# Mutations in a minibinder against an alpha/beta hydrolase

The target was an alpha/beta hydrolase.

Target sequence: MTIGLFSRCAGCNATLFAMTRKPEVFKGVRCMVSPQPLSAGVSLRKALERFKIPPEYIKDLDEKVRLKTSFTIDQFSPVPWAKSVMIPTFLYQVRDDVYTDPSDVQAVYDNIPLSEKRLYWIEGTTKRWHGYTYFQRHPEQMLEWFEQYMR

Starting binder sequence: RKYRIIVIDGDGAIAVVEIDKSKGKRRARVLDQSPSRSGRKIEFSNDDDNNRVVYIFNYSEDDEFDLFFFLL

Predicted structure:
Amino acid sequence: MTIGLFSRCAGCNATLFAMTRKPEVFKGVRCMVSPQPLSAGVSLRKALERFKIPPEYIKDLDEKVRLKTSFTIDQFSPVPWAKSVMIPTFLYQVRDDVYTDPSDVQAVYDNIPLSEKRLYWIEGTTKRWHGYTYFQRHPEQMLEWFEQYMR
Amino acid sequence: RKYRIIVIDGDGAIAVVEIDKSKGKRRARVLDQSPSRSGRKIEFSNDDDNNRVVYIFNYSEDDEFDLFFFLL
Repeated sequence: MTIGLFSRCAGCNATLFAMTRKPEVFKGVRCMVSPQPLSAGVSLRKALERFKIPPEYIKDLDEKVRLKTSFTIDQFSPVPWAKSVMIPTFLYQVRDDVYTDPSDVQAVYDNIPLSEKRLYWIEGTTKRWHGYTYFQRHPEQMLEWFEQYMR
Repeated sequence: RKYRIIVIDGDGAIAVVEIDKSKGKRRARVLDQSPSRSGRKIEFSNDDDNNRVVYIFNYSEDDEFDLFFFLL
């Protein structure tokens, strides 16, 4: 029985960190699809601004994240951990997502050391949750990725 | 032919989903699922008329606050 991964948002962060720390656990995993990877510091600062929460609150959020994860919000990012990805990986992201910077997602893609990787940009919306529902409406690319590598 | 996808969701949900591709059709079923912090379930819909499986996210614009609250 072949196994693939689907890791979304902070689940992508957790998966990539696990690949960095315990790569042997992923032996035999054939491929991965990762919607909308997210750097916590970038997203939390944008969320504070969007919801008009005072920016000084970022220090309280950073402390809470550090206590829960042992990472600062600027350390809790998939970007450096993408270097540990050794399986074919398909990323997708709403380009104009109000909680991410496109350059950050591009850096995740660029850092993956395999050539078997894809980054698909969803256009025409600013809403992050449209990215999460995109493959309910258009499942073909995700299914084809899995079927290509799960043979 | 069957294969399995392990789903790791942003709110802490983990699921094992089996995809069966036989007789020219794709069908999914959830073999196991842990609860998420928000109580959200991971669901798939089988669309036999279009020969596809649709992963159902139970997110909406109104759930944006819950997603960021989960990160805290």

All structures and binding outcomes described here were estimated computationally, and none was measured.

## 1. R52->F

Given R52->F, the binder's predicted binding stayed level with that of the starting design. In strand 5, the arginine had rested against target P139 and formed a salt bridge with E140, whereas phenylalanine met target L143. The new hydrophobic contact may have offset the lost charge pair. The starting design remained the current lead.

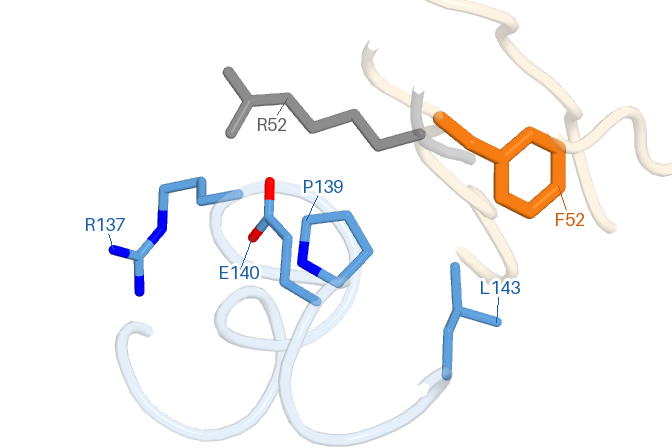
R52->F near target P139, E140 and L143, with the old side chain in gray, the new one in orange and target residues in blue. Here and below, any dashes link polar atoms that lie close in one sampled model; some don't hold up in repeat predictions, and the text doesn't count them.

## 2. S60->H

Carrying S60->H, the binder was predicted to bind as before. The loop serine had only grazed target W129, and histidine found no lasting partner. Binder E61 lost its salt bridge to target K127 at no evident cost. The mutation was not kept.

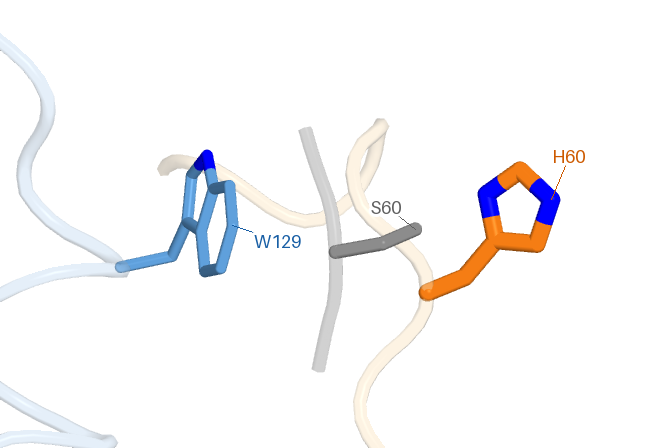
S60->H beside target W129.

## 3. F57->D

Owing to F57->D, the modelled complex strengthened. The loop phenylalanine had lain against target F6, R8, Y132 and T133. Aspartate retained the Y132 and T133 contacts, formed a salt bridge with R8 and added a backbone hydrogen bond to target Q136. Pairing with the positive charge of R8 probably outweighed the loss of both the F6 contact and the hydrogen bond from binder Y59 to R8. This variant became the current lead.

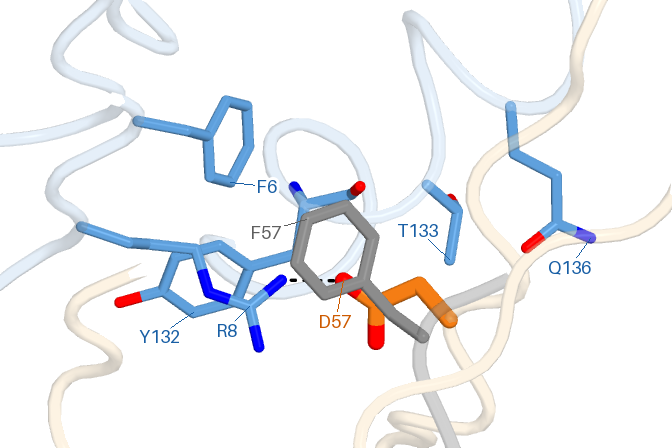
F57->D among target F6, R8, Y132, T133 and Q136.

## 4. R4->Y

In the R4->Y variant, predicted binding was as strong as in the current lead. Both residues, in strand 1, touched target M1 and made backbone hydrogen bonds with target T2 and G4. Such strand pairing uses the main chain, which may explain why the side chain mattered little. Arginine was retained.

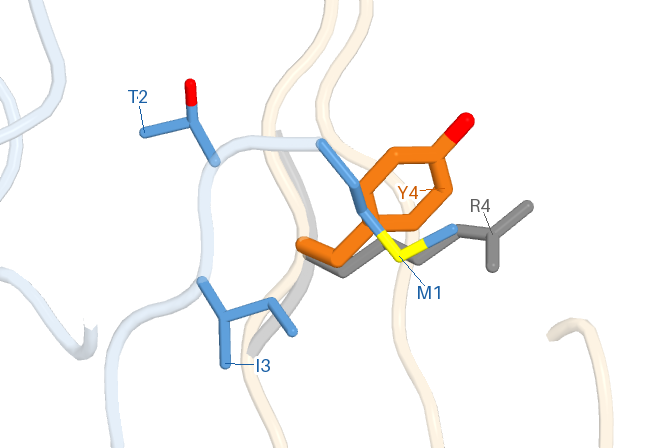
R4->Y alongside target M1, T2 and I3.

## 5. R4->L

As for R4->L, computed binding stayed where it was. Leucine preserved the same backbone bonds and the contact with target M1, and also reached target I3. The extra hydrophobic contact brought no clear benefit, again suggesting a mainly backbone role. The current lead was unchanged.

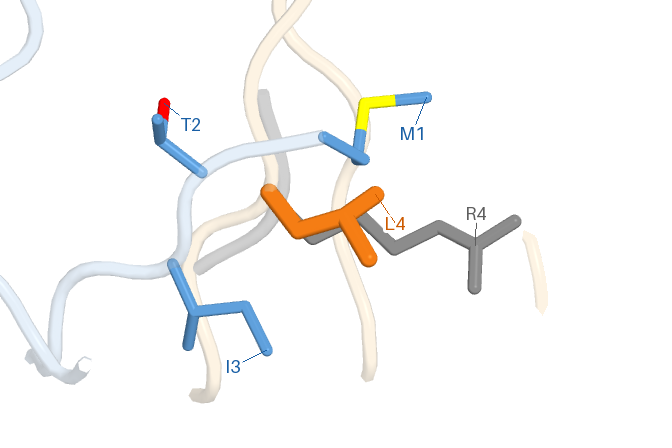
R4->L alongside target M1, T2 and I3.

## 6. G10->P

Given G10->P, predicted binding to the target rose. Glycine, in the loop after strand 1, had made a backbone hydrogen bond with target R8. Proline gave this up but fitted against target R8 and C9, while binder I5 gained contact with target G4 and binder Y55 with target F135. Supplying a side chain where there had been none plausibly accounted for the gain. The mutation joined F57->D in the current lead.

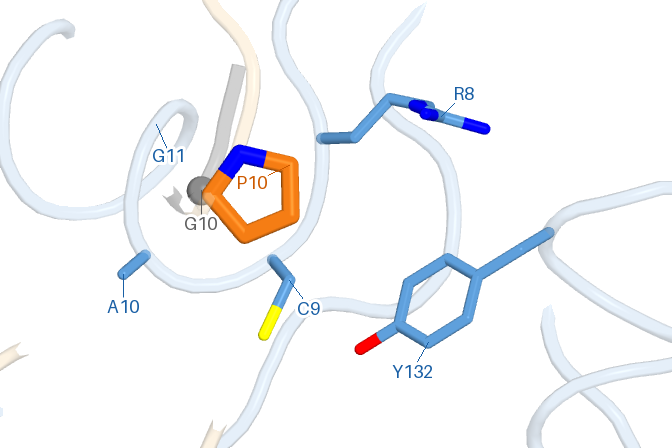
G10->P near target R8, C9, A10, G11 and Y132.

## 7. F65->M

With F65->M, the binder was expected to bind less readily. In the current lead, this helix 1 phenylalanine touched target F51 and I53, but methionine reached only F51. The salt bridge from binder E61 to target K127 also disappeared, although that loss had been harmless in trial 2. A flexible, unbranched side chain may have fitted this hydrophobic patch less well. The mutation was discarded.

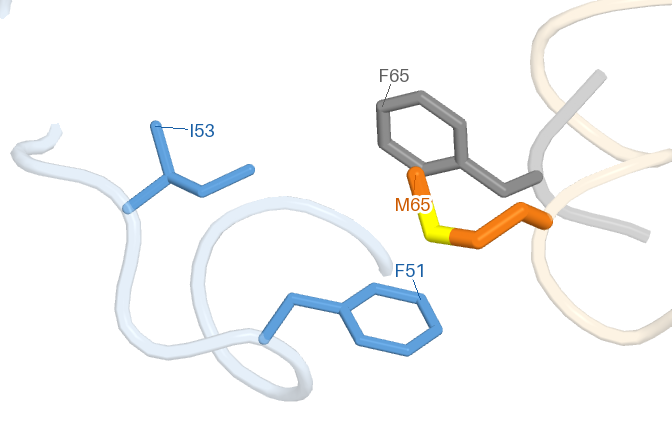
F65->M facing target F51 and I53.

## 8. P10->Y

Following P10->Y, the modelled complex held together as before. Tyrosine lay against target R8 and C9, as proline had, and restored the backbone hydrogen bond with R8. The tie suggested that this shared packing mattered more than the rigidity of proline. Proline stayed in the current lead.

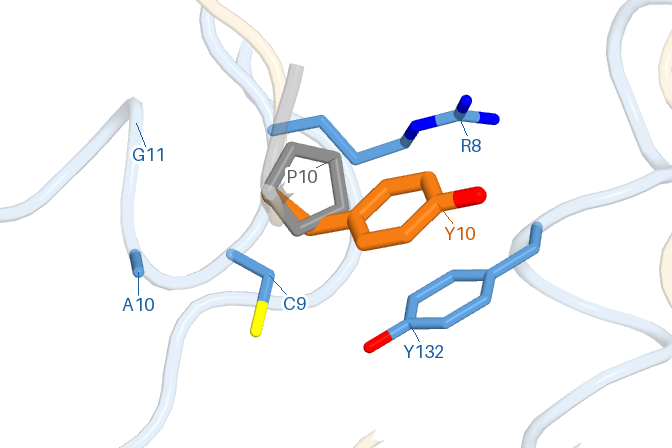
P10->Y near target R8, C9, A10, G11 and Y132.

## 9. F65->L

In the F65->L variant, the predicted association matched that of the current lead. Like methionine, leucine kept target F51 and lost I53, so the loss of I53 alone could not explain trial 7. The branched shape of leucine may have suited the site better, but its contacts did not establish this. Phenylalanine was retained.

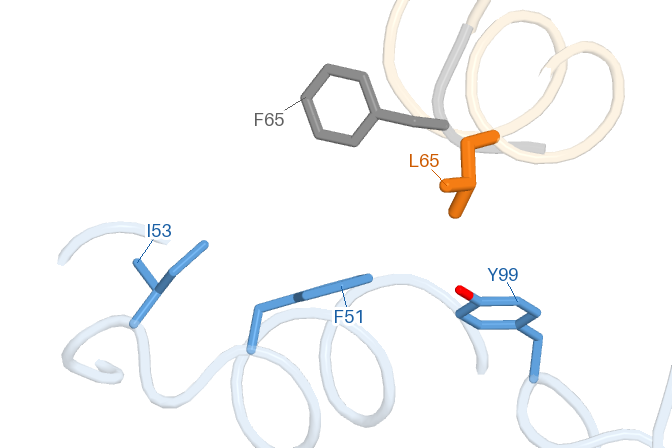
F65->L with target F51, I53 and Y99.

## 10. R1->M

When it came to R1->M, computed binding improved. Arginine, at the start of strand 1, had made no stable contact with the target. Methionine settled against target E147, M150 and R151, while binder Y3 lost contact with E147. An uncharged, hydrophobic chain probably suited M150 and avoided placing a positive charge beside R151. The mutation was added to the current lead.

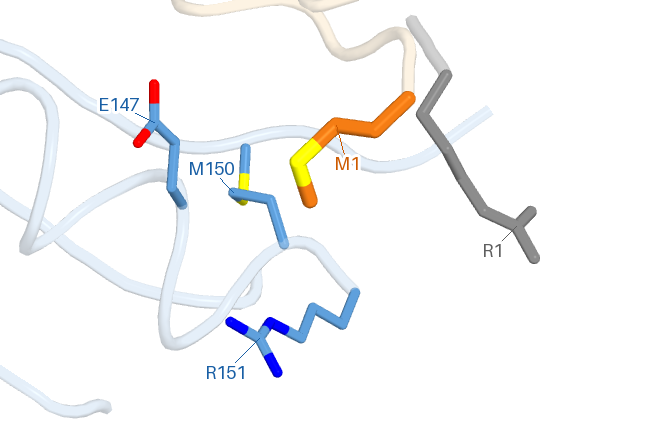
R1->M beside target E147, M150 and R151.

## 11. D57->I

Given D57->I, predicted binding dropped sharply. Isoleucine still touched target R8, but lost the salt bridge, the contacts with target Y132 and T133, and the backbone hydrogen bond to Q136. Binder Y55 also lost its hydrogen bond to R8. Since both phenylalanine and isoleucine fared worse than aspartate, the site appeared to prefer a small, negatively charged residue to a hydrophobic one. Aspartate was kept.

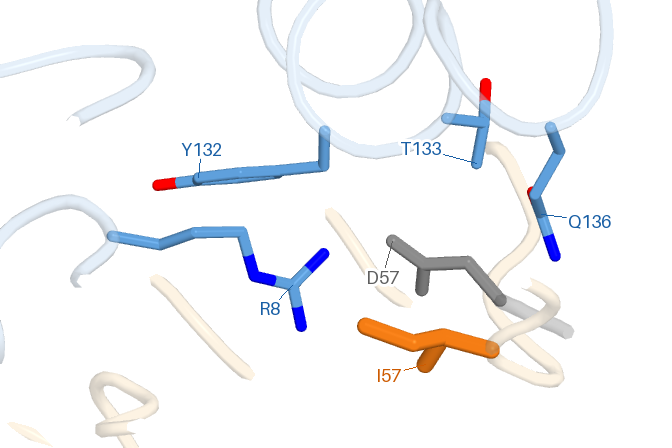
D57->I among target R8, Y132, T133 and Q136.

## 12. L72->D

Bearing L72->D, the binder was predicted to bind about as readily as before. The terminal leucine had leaned on target L44 and L61 and made a backbone hydrogen bond to K68, and aspartate kept only that bond. Binder F65 lost target F51, while binder F70 gained target F76, which may have partly compensated. The mutation was not carried forward.

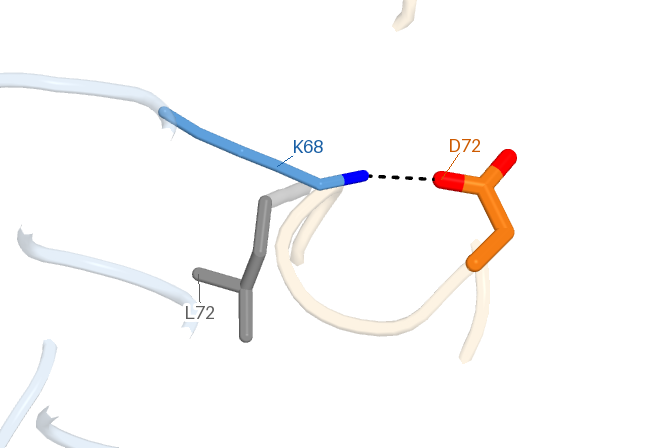
L72->D near target K68, with the old binder superimposed on the new pose.

## 13. V53->M

Owing to V53->M, the modelled complex weakened. Both side chains touched target L143 from strand 5, but contacts were lost elsewhere: binder Y55 with target F6, binder D57 with target Y132, and binder E64 with target W129. The longer methionine may have nudged the neighboring interface out of place. Valine was retained.

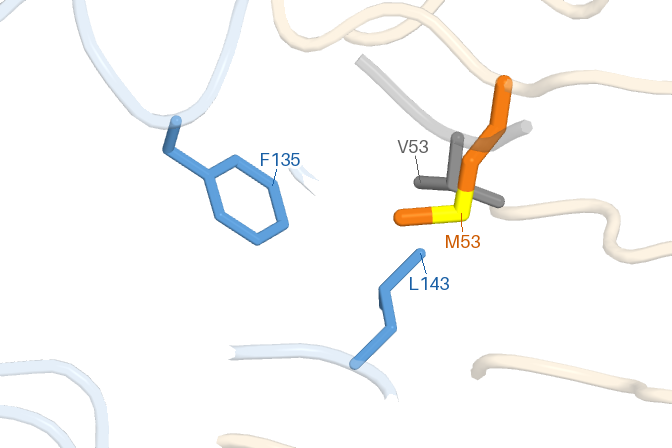
V53->M next to target F135 and L143.

## 14. L72->E

In the L72->E variant, predicted binding was comparable to that of the current lead. Glutamate gave up the contacts with target L44 and L61 and only brushed K68, while binder F70 took over the backbone hydrogen bond to K68 and rested against it. With both acidic residues tolerated, the terminal leucine appeared dispensable. The current lead stood.

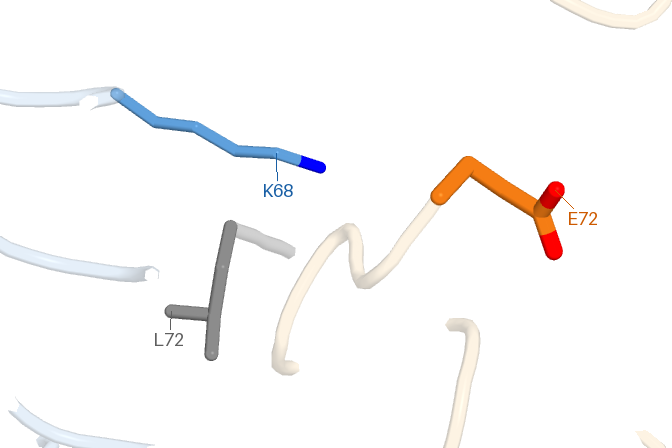
L72->E near target K68, with the old binder superimposed on the new pose.

## 15. Y55->W

As for Y55->W, computed binding became far worse. The strand 5 tyrosine had nestled against target F6, R8 and F135 and hydrogen bonded to R8. Tryptophan kept F6 and F135 and gained a backbone hydrogen bond to target Q136, but lost R8 altogether. Binder D57 also parted from target Y132. The larger ring, lacking a hydroxyl, probably could not serve the aromatic patch and the arginine together. The mutation was rejected.

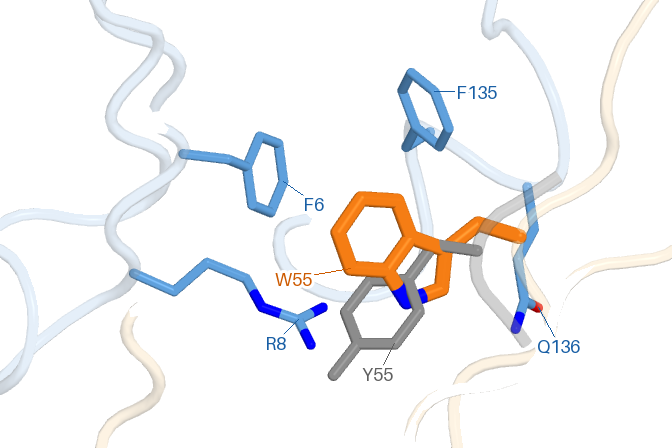
Y55->W among target F6, R8, F135 and Q136.

## 16. V54->I

Given V54->I, predicted binding stayed level. Both residues touched target Q136 from strand 5, and the slightly larger isoleucine found no further partner. Valine was kept.

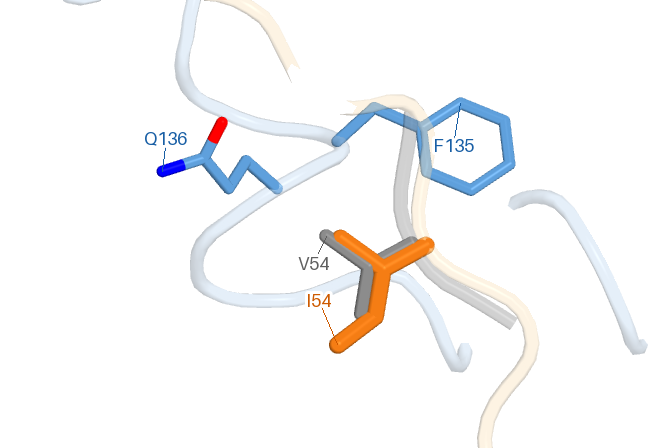
V54->I beside target F135 and Q136.

## The final design and what the predictions favored

The best design overall carried R1->M/G10->P/F57->D and was predicted to bind far better than the start, with a confidently modelled interface.

Final binder sequence: MKYRIIVIDPDGAIAVVEIDKSKGKRRARVLDQSPSRSGRKIEFSNDDDNNRVVYIDNYSEDDEFDLFFFLL

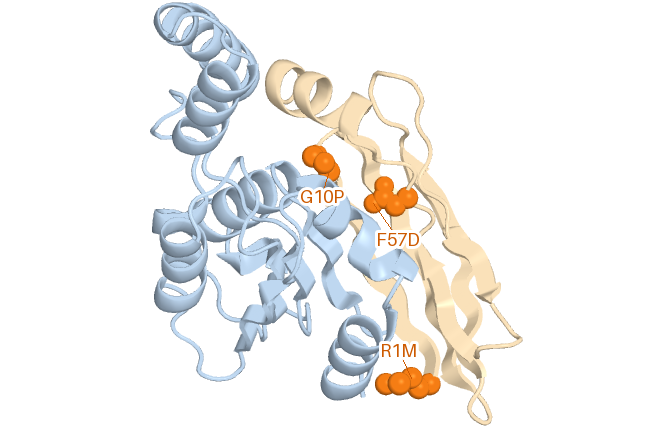
The final complex, with the target in pale blue, the binder in pale orange and the side chains of R1->M/G10->P/F57->D as orange spheres.

The modelled interface rested on backbone pairing of binder positions 4, 6 and 8 with the target from T2 to R8. Around target R8, the predictions favored aspartate at binder position 57 for its salt bridge, tyrosine at 55 for aromatic packing and a hydrogen bond, and a side chain at 10, proline or tyrosine, that covered R8 and C9. Elsewhere on the binder they favored methionine at 1 against target M150, compact valine at 53 against target L143, and phenylalanine or leucine at 65 against target F51.

Binder positions 4, 52, 54, 60 and 72 tolerated the mutations tried. The predictions argued most strongly against isoleucine at 57 and tryptophan at 55, and also disfavored methionine at 53 or 65, phenylalanine at 57, glycine at 10 and arginine at 1.